User: The target is UPF0235 protein A3F68_07200, from unclassified Acidobacteriota.

Target sequence: MTILVHVQPRAKQTKIVMDSSGGWKLYLTAPPVDGKANEACIHFLAKELHIPRSKVRLISGIKSRKKVFAIDGITDQEFRRLLG

Starting minibinder: SLQEYMFEKSYEFIEDPLMEIYVAMDRQIEELGGSKGQQNFIEKIFQSIIKIVENILKKIFLP

Predicted starting complex, target first:
Amino acid sequence: MTILVHVQPRAKQTKIVMDSSGGWKLYLTAPPVDGKANEACIHFLAKELHIPRSKVRLISGIKSRKKVFAIDGITDQEFRRLLG
Amino acid sequence: SLQEYMFEKSYEFIEDPLMEIYVAMDRQIEELGGSKGQQNFIEKIFQSIIKIVENILKKIFLP
């Protein structure tokens, strides 16, 4: 599956929420430094889905707060059930 | 620098709509029962387009 998330760094806690339009917002405690924010996203998603980090790939948005991830072995429906 | 700022803004302006198109296409393939091969193919096309855009913008703003 593929997911577009809007990342908000320097949050009080790390969490992901789905808004009313079906978009995903990912809050990170990490600073907005490209490498650290990207790694924090991958780490969080892999941990919450109980899958290896290699199954979570950043496809686009390296320097953007809008990021596209590909998640192997998880369907969109399963993602929404686990994290929605 | 100004050149780096203009590069980054131009890149984001082009990248954002391409992201939306790619995610929509990937979801359509999944909903229609498409294969991982089809999703991998679209992913490769998207990444190729983004790389081409990046290279063009670098030549314009960061020669």
């Amino acid at each position: 599956m593929t997911i577009l998330v809007h990342v908000q760094p320097r949050a009080k806690q790390t969490k992901i929420v789905m808004d009313s339009s079906g978009g995903w917002k990912l809050y990170l405690t990490a600073p907005p430094v490209d490498g650290k924010a990207n790694e924090a996203c991958i780490h969080f998603l892999a941990k919450e889905l109980h899958i290896p980090r290699s199954k979570v790939r950043l496809i686009s948005g390296i320097k953007s707060r809008k990021k596209v991830f590909a998640i192997d072995g998880i369907t969109d429906q399963e993602f929404r059930r686990l994290l929605g | 620098s100004l050149q780096e700022y203009m590069f980054e803004k131009s890149y984001e302006f082009i990248e954002d709509p391409l992201m939306e198109i790619y995610v929509a296409m990937d979801r359509q393939i999944e909903e229609l029962g498409g294969s991982k091969g089809q999703q991998n193919f679209i992913e490769k096309i998207f990444q190729s387009i983004i790389k081409i855009v990046e290279n063009i913008l670098k030549k314009i703003f960061l020669p």

All structures and outcomes here come from a prediction model, so real binding may differ.

What does the binder change D16->E do?

Advisor: D16, in the binder's first helix, only grazes target S64 and K66. The change is a predicted gain and becomes the baseline. E16 hydrogen-bonds to S64 and forms a salt bridge with K66, probably because its extra methylene brings the carboxylate within reach.

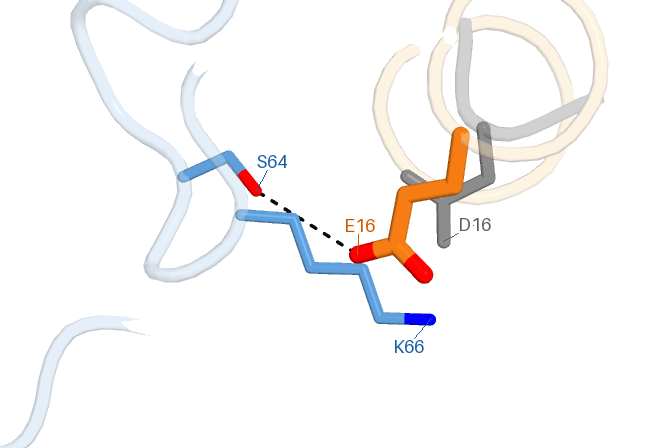
D16->E beside target S64 and K66, with the old side chain gray, the new one orange and target residues blue. The close-ups each come from a single predicted structure, whose polar contacts are dashed; the text goes by what most predictions agree on, which may be fewer bonds.

User: What about E15->I + E16->D?

Advisor: E15 hydrogen-bonds to target S60 and the G61 backbone, while E16 holds S64 and K66. This variant scores far below the baseline. The model cannot place it reliably. Since the start already has D16, the likely culprit is isoleucine, whose side chain cannot hydrogen-bond.

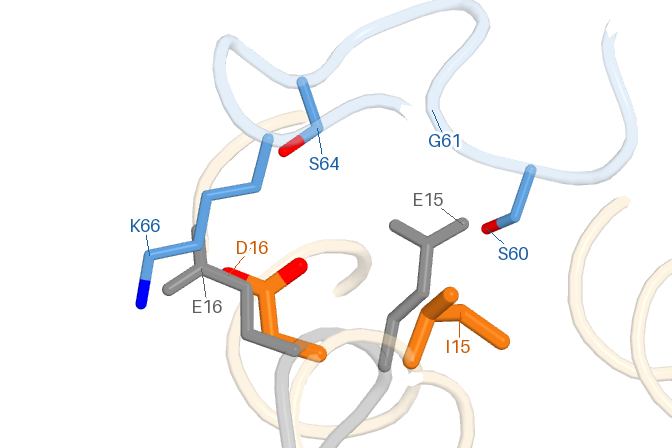
E15->I + E16->D near target S60, G61, S64 and K66.

User: And E16->G + R27->K?

Advisor: E16 pairs with target K66; R27, further along the helix, pairs with target D76 near the like-charged R80. Predicted binding is about the same, so the baseline stays. K27 keeps the bridge to D76. G16 makes no lasting contact and binder E20 loses its own bridge to K66, but binder V23 gains target T2, which may compensate.

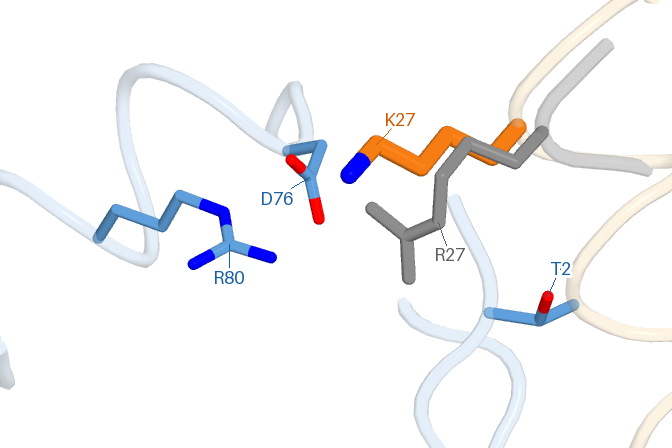
R27->K with target T2, D76 and R80.

User: How does V23->Y + R27->W fare?

Advisor: V23 rests against target V68, and R27 bridges to target D76. The variant is far less likely to bind, by the model. No dependable arrangement emerges. Two large rings may crowd the interface while a salt bridge disappears, but their effects cannot be separated here.

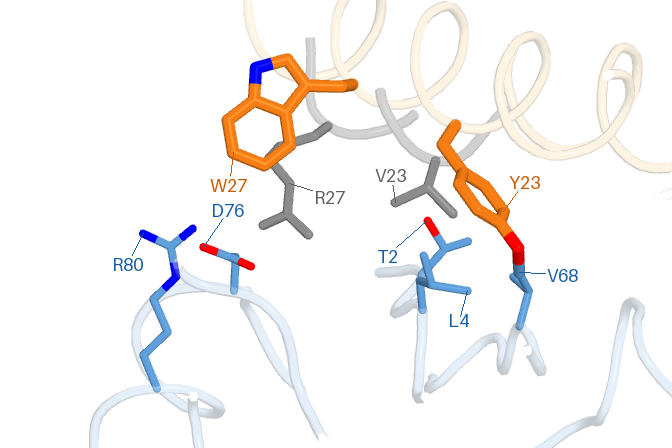
V23->Y + R27->W among target T2, L4, V68, D76 and R80.

User: What happens with E8->D + Q47->W?

Advisor: E8 forms a salt bridge with target K63, and Q47, in the second helix, lies against target I59. The result is a large predicted loss. The binder's placement is uncertain; aspartate may be too short, tryptophan too bulky, or both.

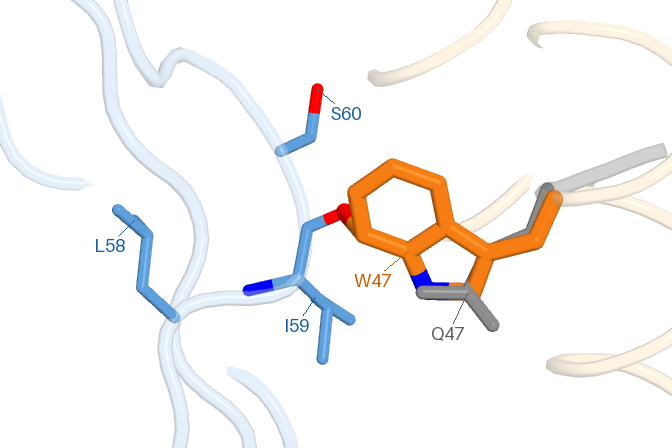
Q47->W beside target L58, I59 and S60.

User: What about M19->Q?

Advisor: M19, in the first helix, nestles among target L4, S60, K66 and V68. The variant scores level with the baseline and is not kept. Q19 still touches L4 and V68 and adds hydrogen bonds to S60 and the K66 backbone, while binder E20 loses its bridge to K66. These effects may cancel.

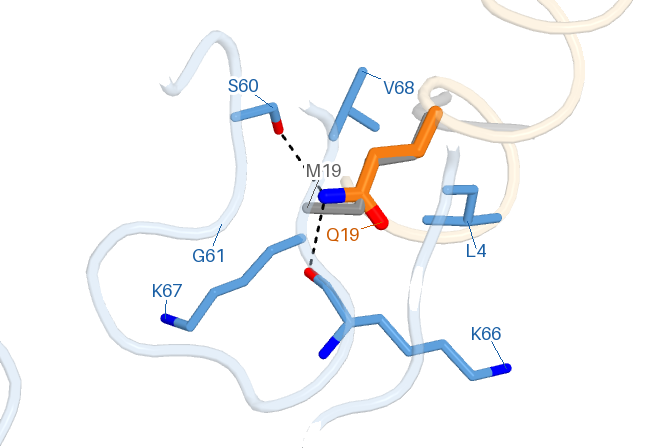
M19->Q among target L4, S60, K66 and V68.

User: And E43->Q + Q47->F?

Advisor: Both second-helix residues touch target I59, and E43 also forms a salt bridge with target R57. Predicted binding is much weaker. The model settles on no clear complex. Neutralizing E43 is a plausible cause, though the phenyl ring could contribute.

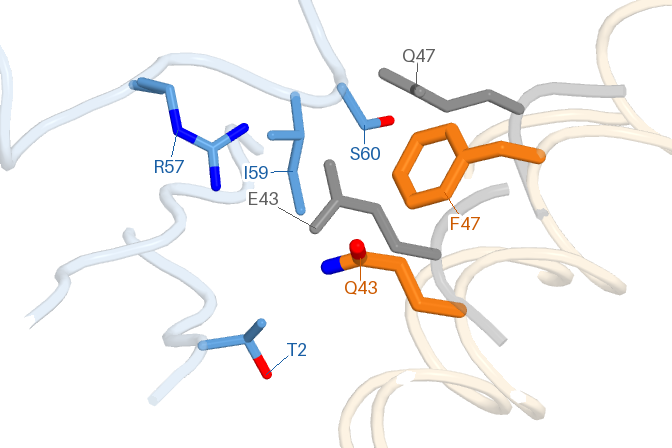
E43->Q + Q47->F near target R57, I59 and S60.

User: What does F46->L do?

Advisor: F46, also in the second helix, lies across target I59 and S60. This change alone brings a large predicted loss. There is no trustworthy structure to inspect, but leucine presumably cannot cover that stretch of strand as the broad ring does.

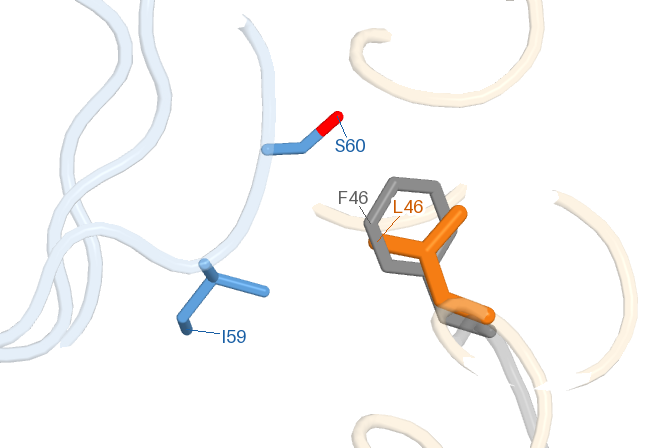
F46->L beside target I59 and S60.

User: How about D26->L + F46->N?

Advisor: D26, in the first helix, hydrogen-bonds to the side chain and backbone of target T2, while F46 covers target I59 and S60. The pair scores far below the baseline. Its docking is unresolved. Leucine cannot make those hydrogen bonds and asparagine offers little nonpolar surface, so either could be responsible.

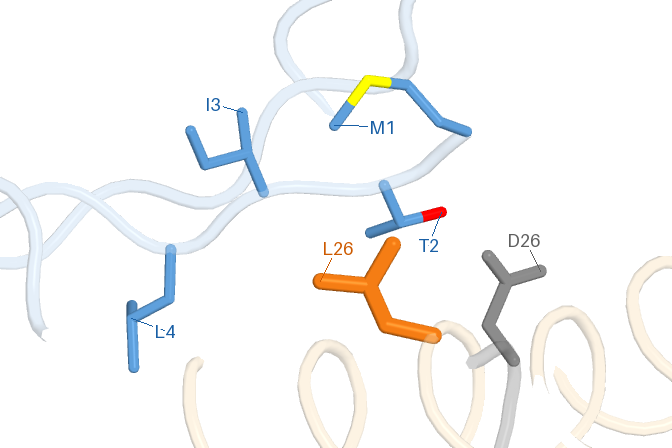
D26->L laid onto the earlier design's pose, with target M1, T2, I3 and L4.

User: And E43->K?

Advisor: E43 pairs with target R57 and touches I59. By the model, binding becomes far less likely. No reliable placement is found, probably because a positive side chain now faces the arginine, turning attraction into repulsion.

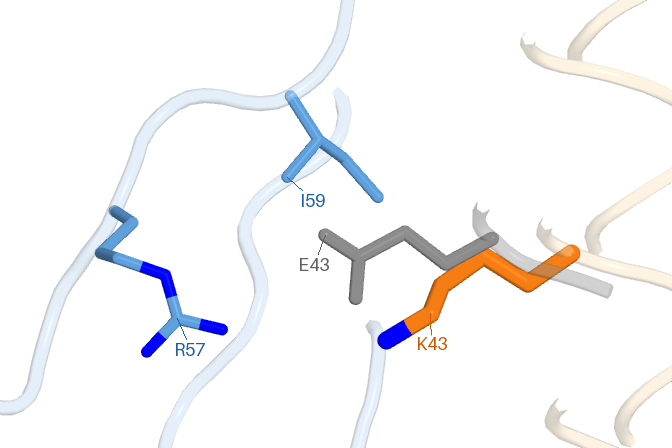
E43->K beside target R57 and I59.

User: What comes of M19->Q + E20->I?

Advisor: M19 sits among target L4, S60, K66 and V68, and neighboring E20 bridges to K66. Predicted binding is stronger, and both changes join E16 in the baseline. Q19 hydrogen-bonds to S60 and the K66 backbone, I20 brushes L4, and binder V23 gains target T2.

Since M19->Q alone makes little difference, E20->I appears to tip the balance. With Q19 present, E20 loses its salt bridge anyway, so a nonpolar residue near L4 may suit better than an unpaired charge.

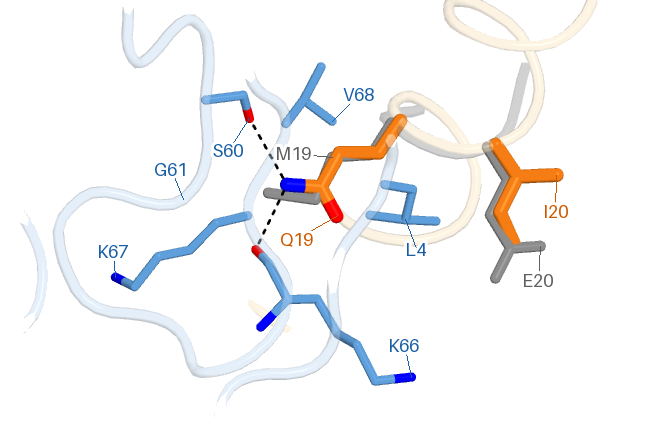
M19->Q + E20->I among target L4, S60, K66 and V68.

User: What about V23->Y by itself?

Advisor: V23 now contacts target T2 and V68. The predicted loss is large. Y23 lies against target T2, I3 and L4, but binder D26 and E30 lose their hydrogen bonds to the target backbone at T2 and D76, and E30 sits near D76's negative charge. The ring seems to displace this end of the helix, outweighing a bridge gained between binder E8 and target K63.

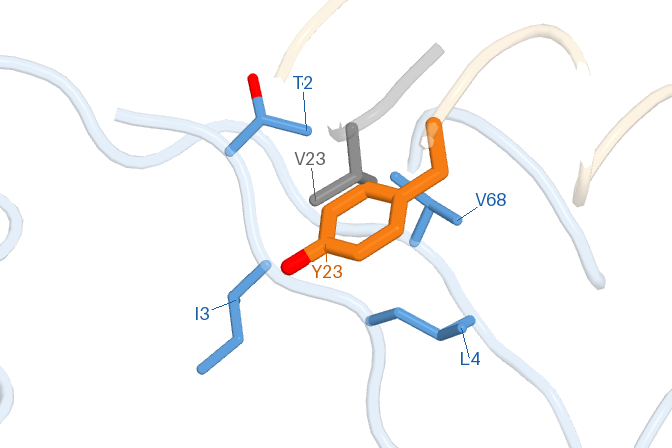
V23->Y with target T2, I3, L4 and V68.

User: And E43->H + F46->A?

Advisor: E43 bridges to target R57, and both residues touch target I59. This variant falls far below the baseline in predicted binding. The model cannot position it with confidence. Histidine lacks the negative charge and alanine the ring, consistent with the earlier single changes at these positions.

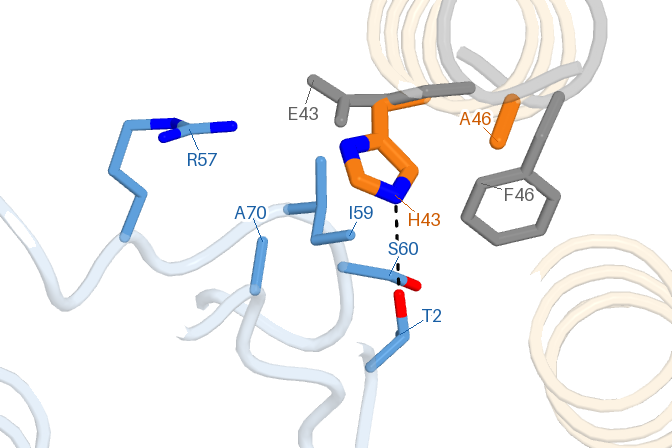
E43->H + F46->A near target R57, I59 and S60.

User: How does E16->W + F46->I do?

Advisor: E16 pairs with target K66, and F46 covers target I59 and S60. Predicted binding is far weaker. W16 touches K66 without a salt bridge, and I46 has no stable contact. Binder Y22 reaches I59, but binder E15 loses its bond to S60, and binder Q19 its packing against target L4 and K66. Both changes may loosen the fit.

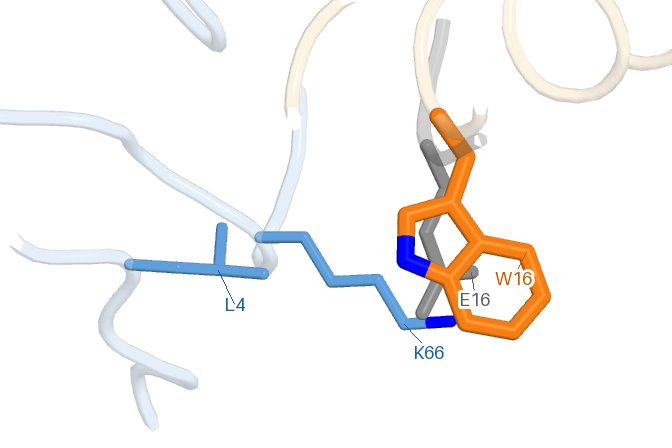
E16->W beside target L4 and K66.

User: What about E43->Y + Q47->I?

Advisor: Both old residues lean on target I59, with E43 also bridging to R57. The variant scores below the baseline. Y43 keeps I59 but loses the bridge, and I47 only skims I59. Binder F46 also leaves I59 as binder Y22 reaches it. The missing charge pair and rearranged packing probably share the blame.

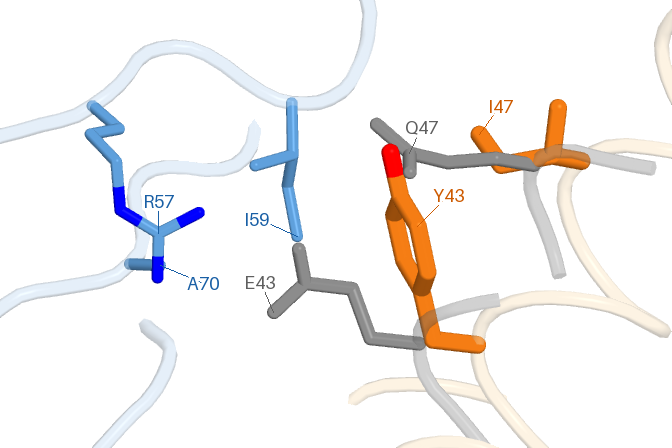
E43->Y + Q47->I near target R57, I59 and A70.

User: And Y22->M + E30->I?

Advisor: In the first helix, Y22 touches target T2 and V68, and E30 hydrogen-bonds to the target's D76 backbone. This is a predicted loss. M22 keeps V68 but trades T2 for target I59, which binder F46 no longer touches, and I30 meets target M1. The new nonpolar contacts apparently do not repay the lost hydrogen bond and ring packing.

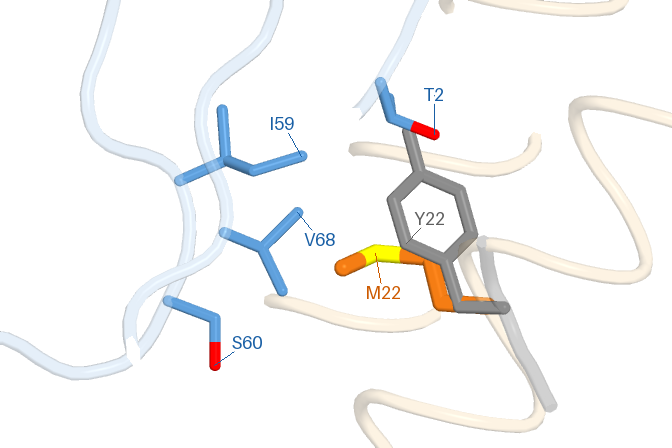
Y22->M among target T2, I59, S60 and V68.

User: What does Q47->L + I50->L do?

Advisor: Q47 rests on target I59, while I50, a turn further along, has no consistent target contact. The variant scores above the baseline and replaces it. L47 lies against I59, and L50 lightly touches target S60. Elsewhere, binder E8 bridges to target K63, and binder E12 and E30 meet target S64 and T75, although E15 loses its bond to S60. Leucine plausibly suits the nonpolar I59 better than glutamine, but neither change is tested alone.

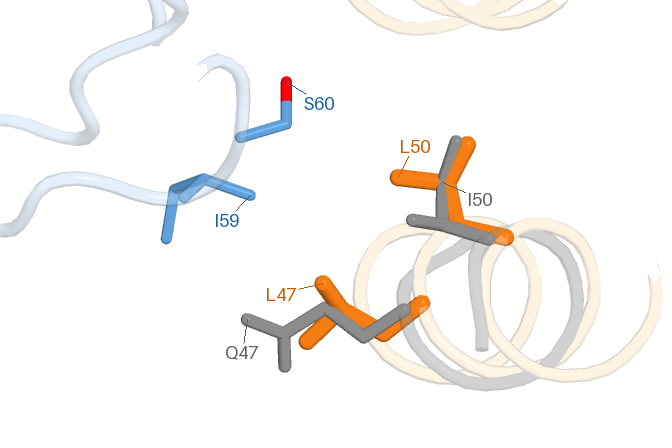
Q47->L + I50->L beside target I59 and S60.

User: Which design is best overall?

Advisor: The one carrying D16->E + M19->Q + E20->I + Q47->L + I50->L, whose predicted binding is much stronger than the start's.

Final sequence: SLQEYMFEKSYEFIEEPLQIIYVAMDRQIEELGGSKGQQNFIEKIFLSILKIVENILKKIFLP

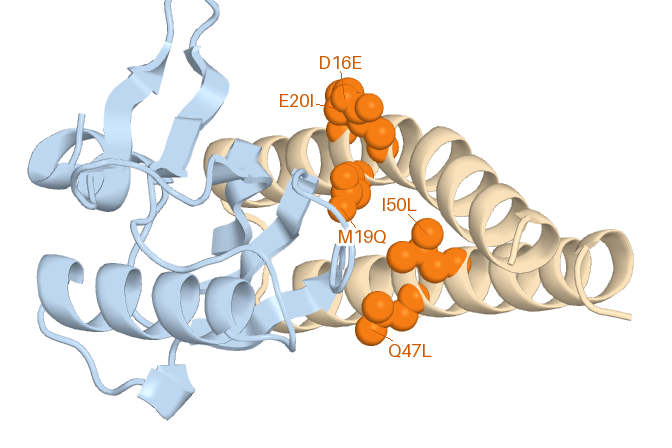
The final complex, with the target pale blue, the binder pale orange and side chains that differ from the start as orange spheres.

User: What does this target want from a binder?

Advisor: The predictions favor nonpolar cover for the target's strands, bordered by matching charges. At the center, binder F46 and L47 cover target I59, while Y22 and a compact V23 meet target T2 and V68. Binder Q19, paired with a nonpolar I20, supplies hydrogen bonds to target S60 and the K66 backbone.

Around that center, they favor binder glutamates at 8, 16 and 43, facing target K63, K66 and R57, and a positive residue at 27 facing target D76. Binder E15, D26 and E30 accept hydrogen bonds from the target backbone at G61, T2 and D76.

The clearest things to avoid, by the model, are giving up the ring at 46, reversing the charge at 43 and putting a bulky ring at 23. Aromatics at 47 and nonpolar residues at 15, 26 or 30 also look unfavorable, though they appear only alongside other changes.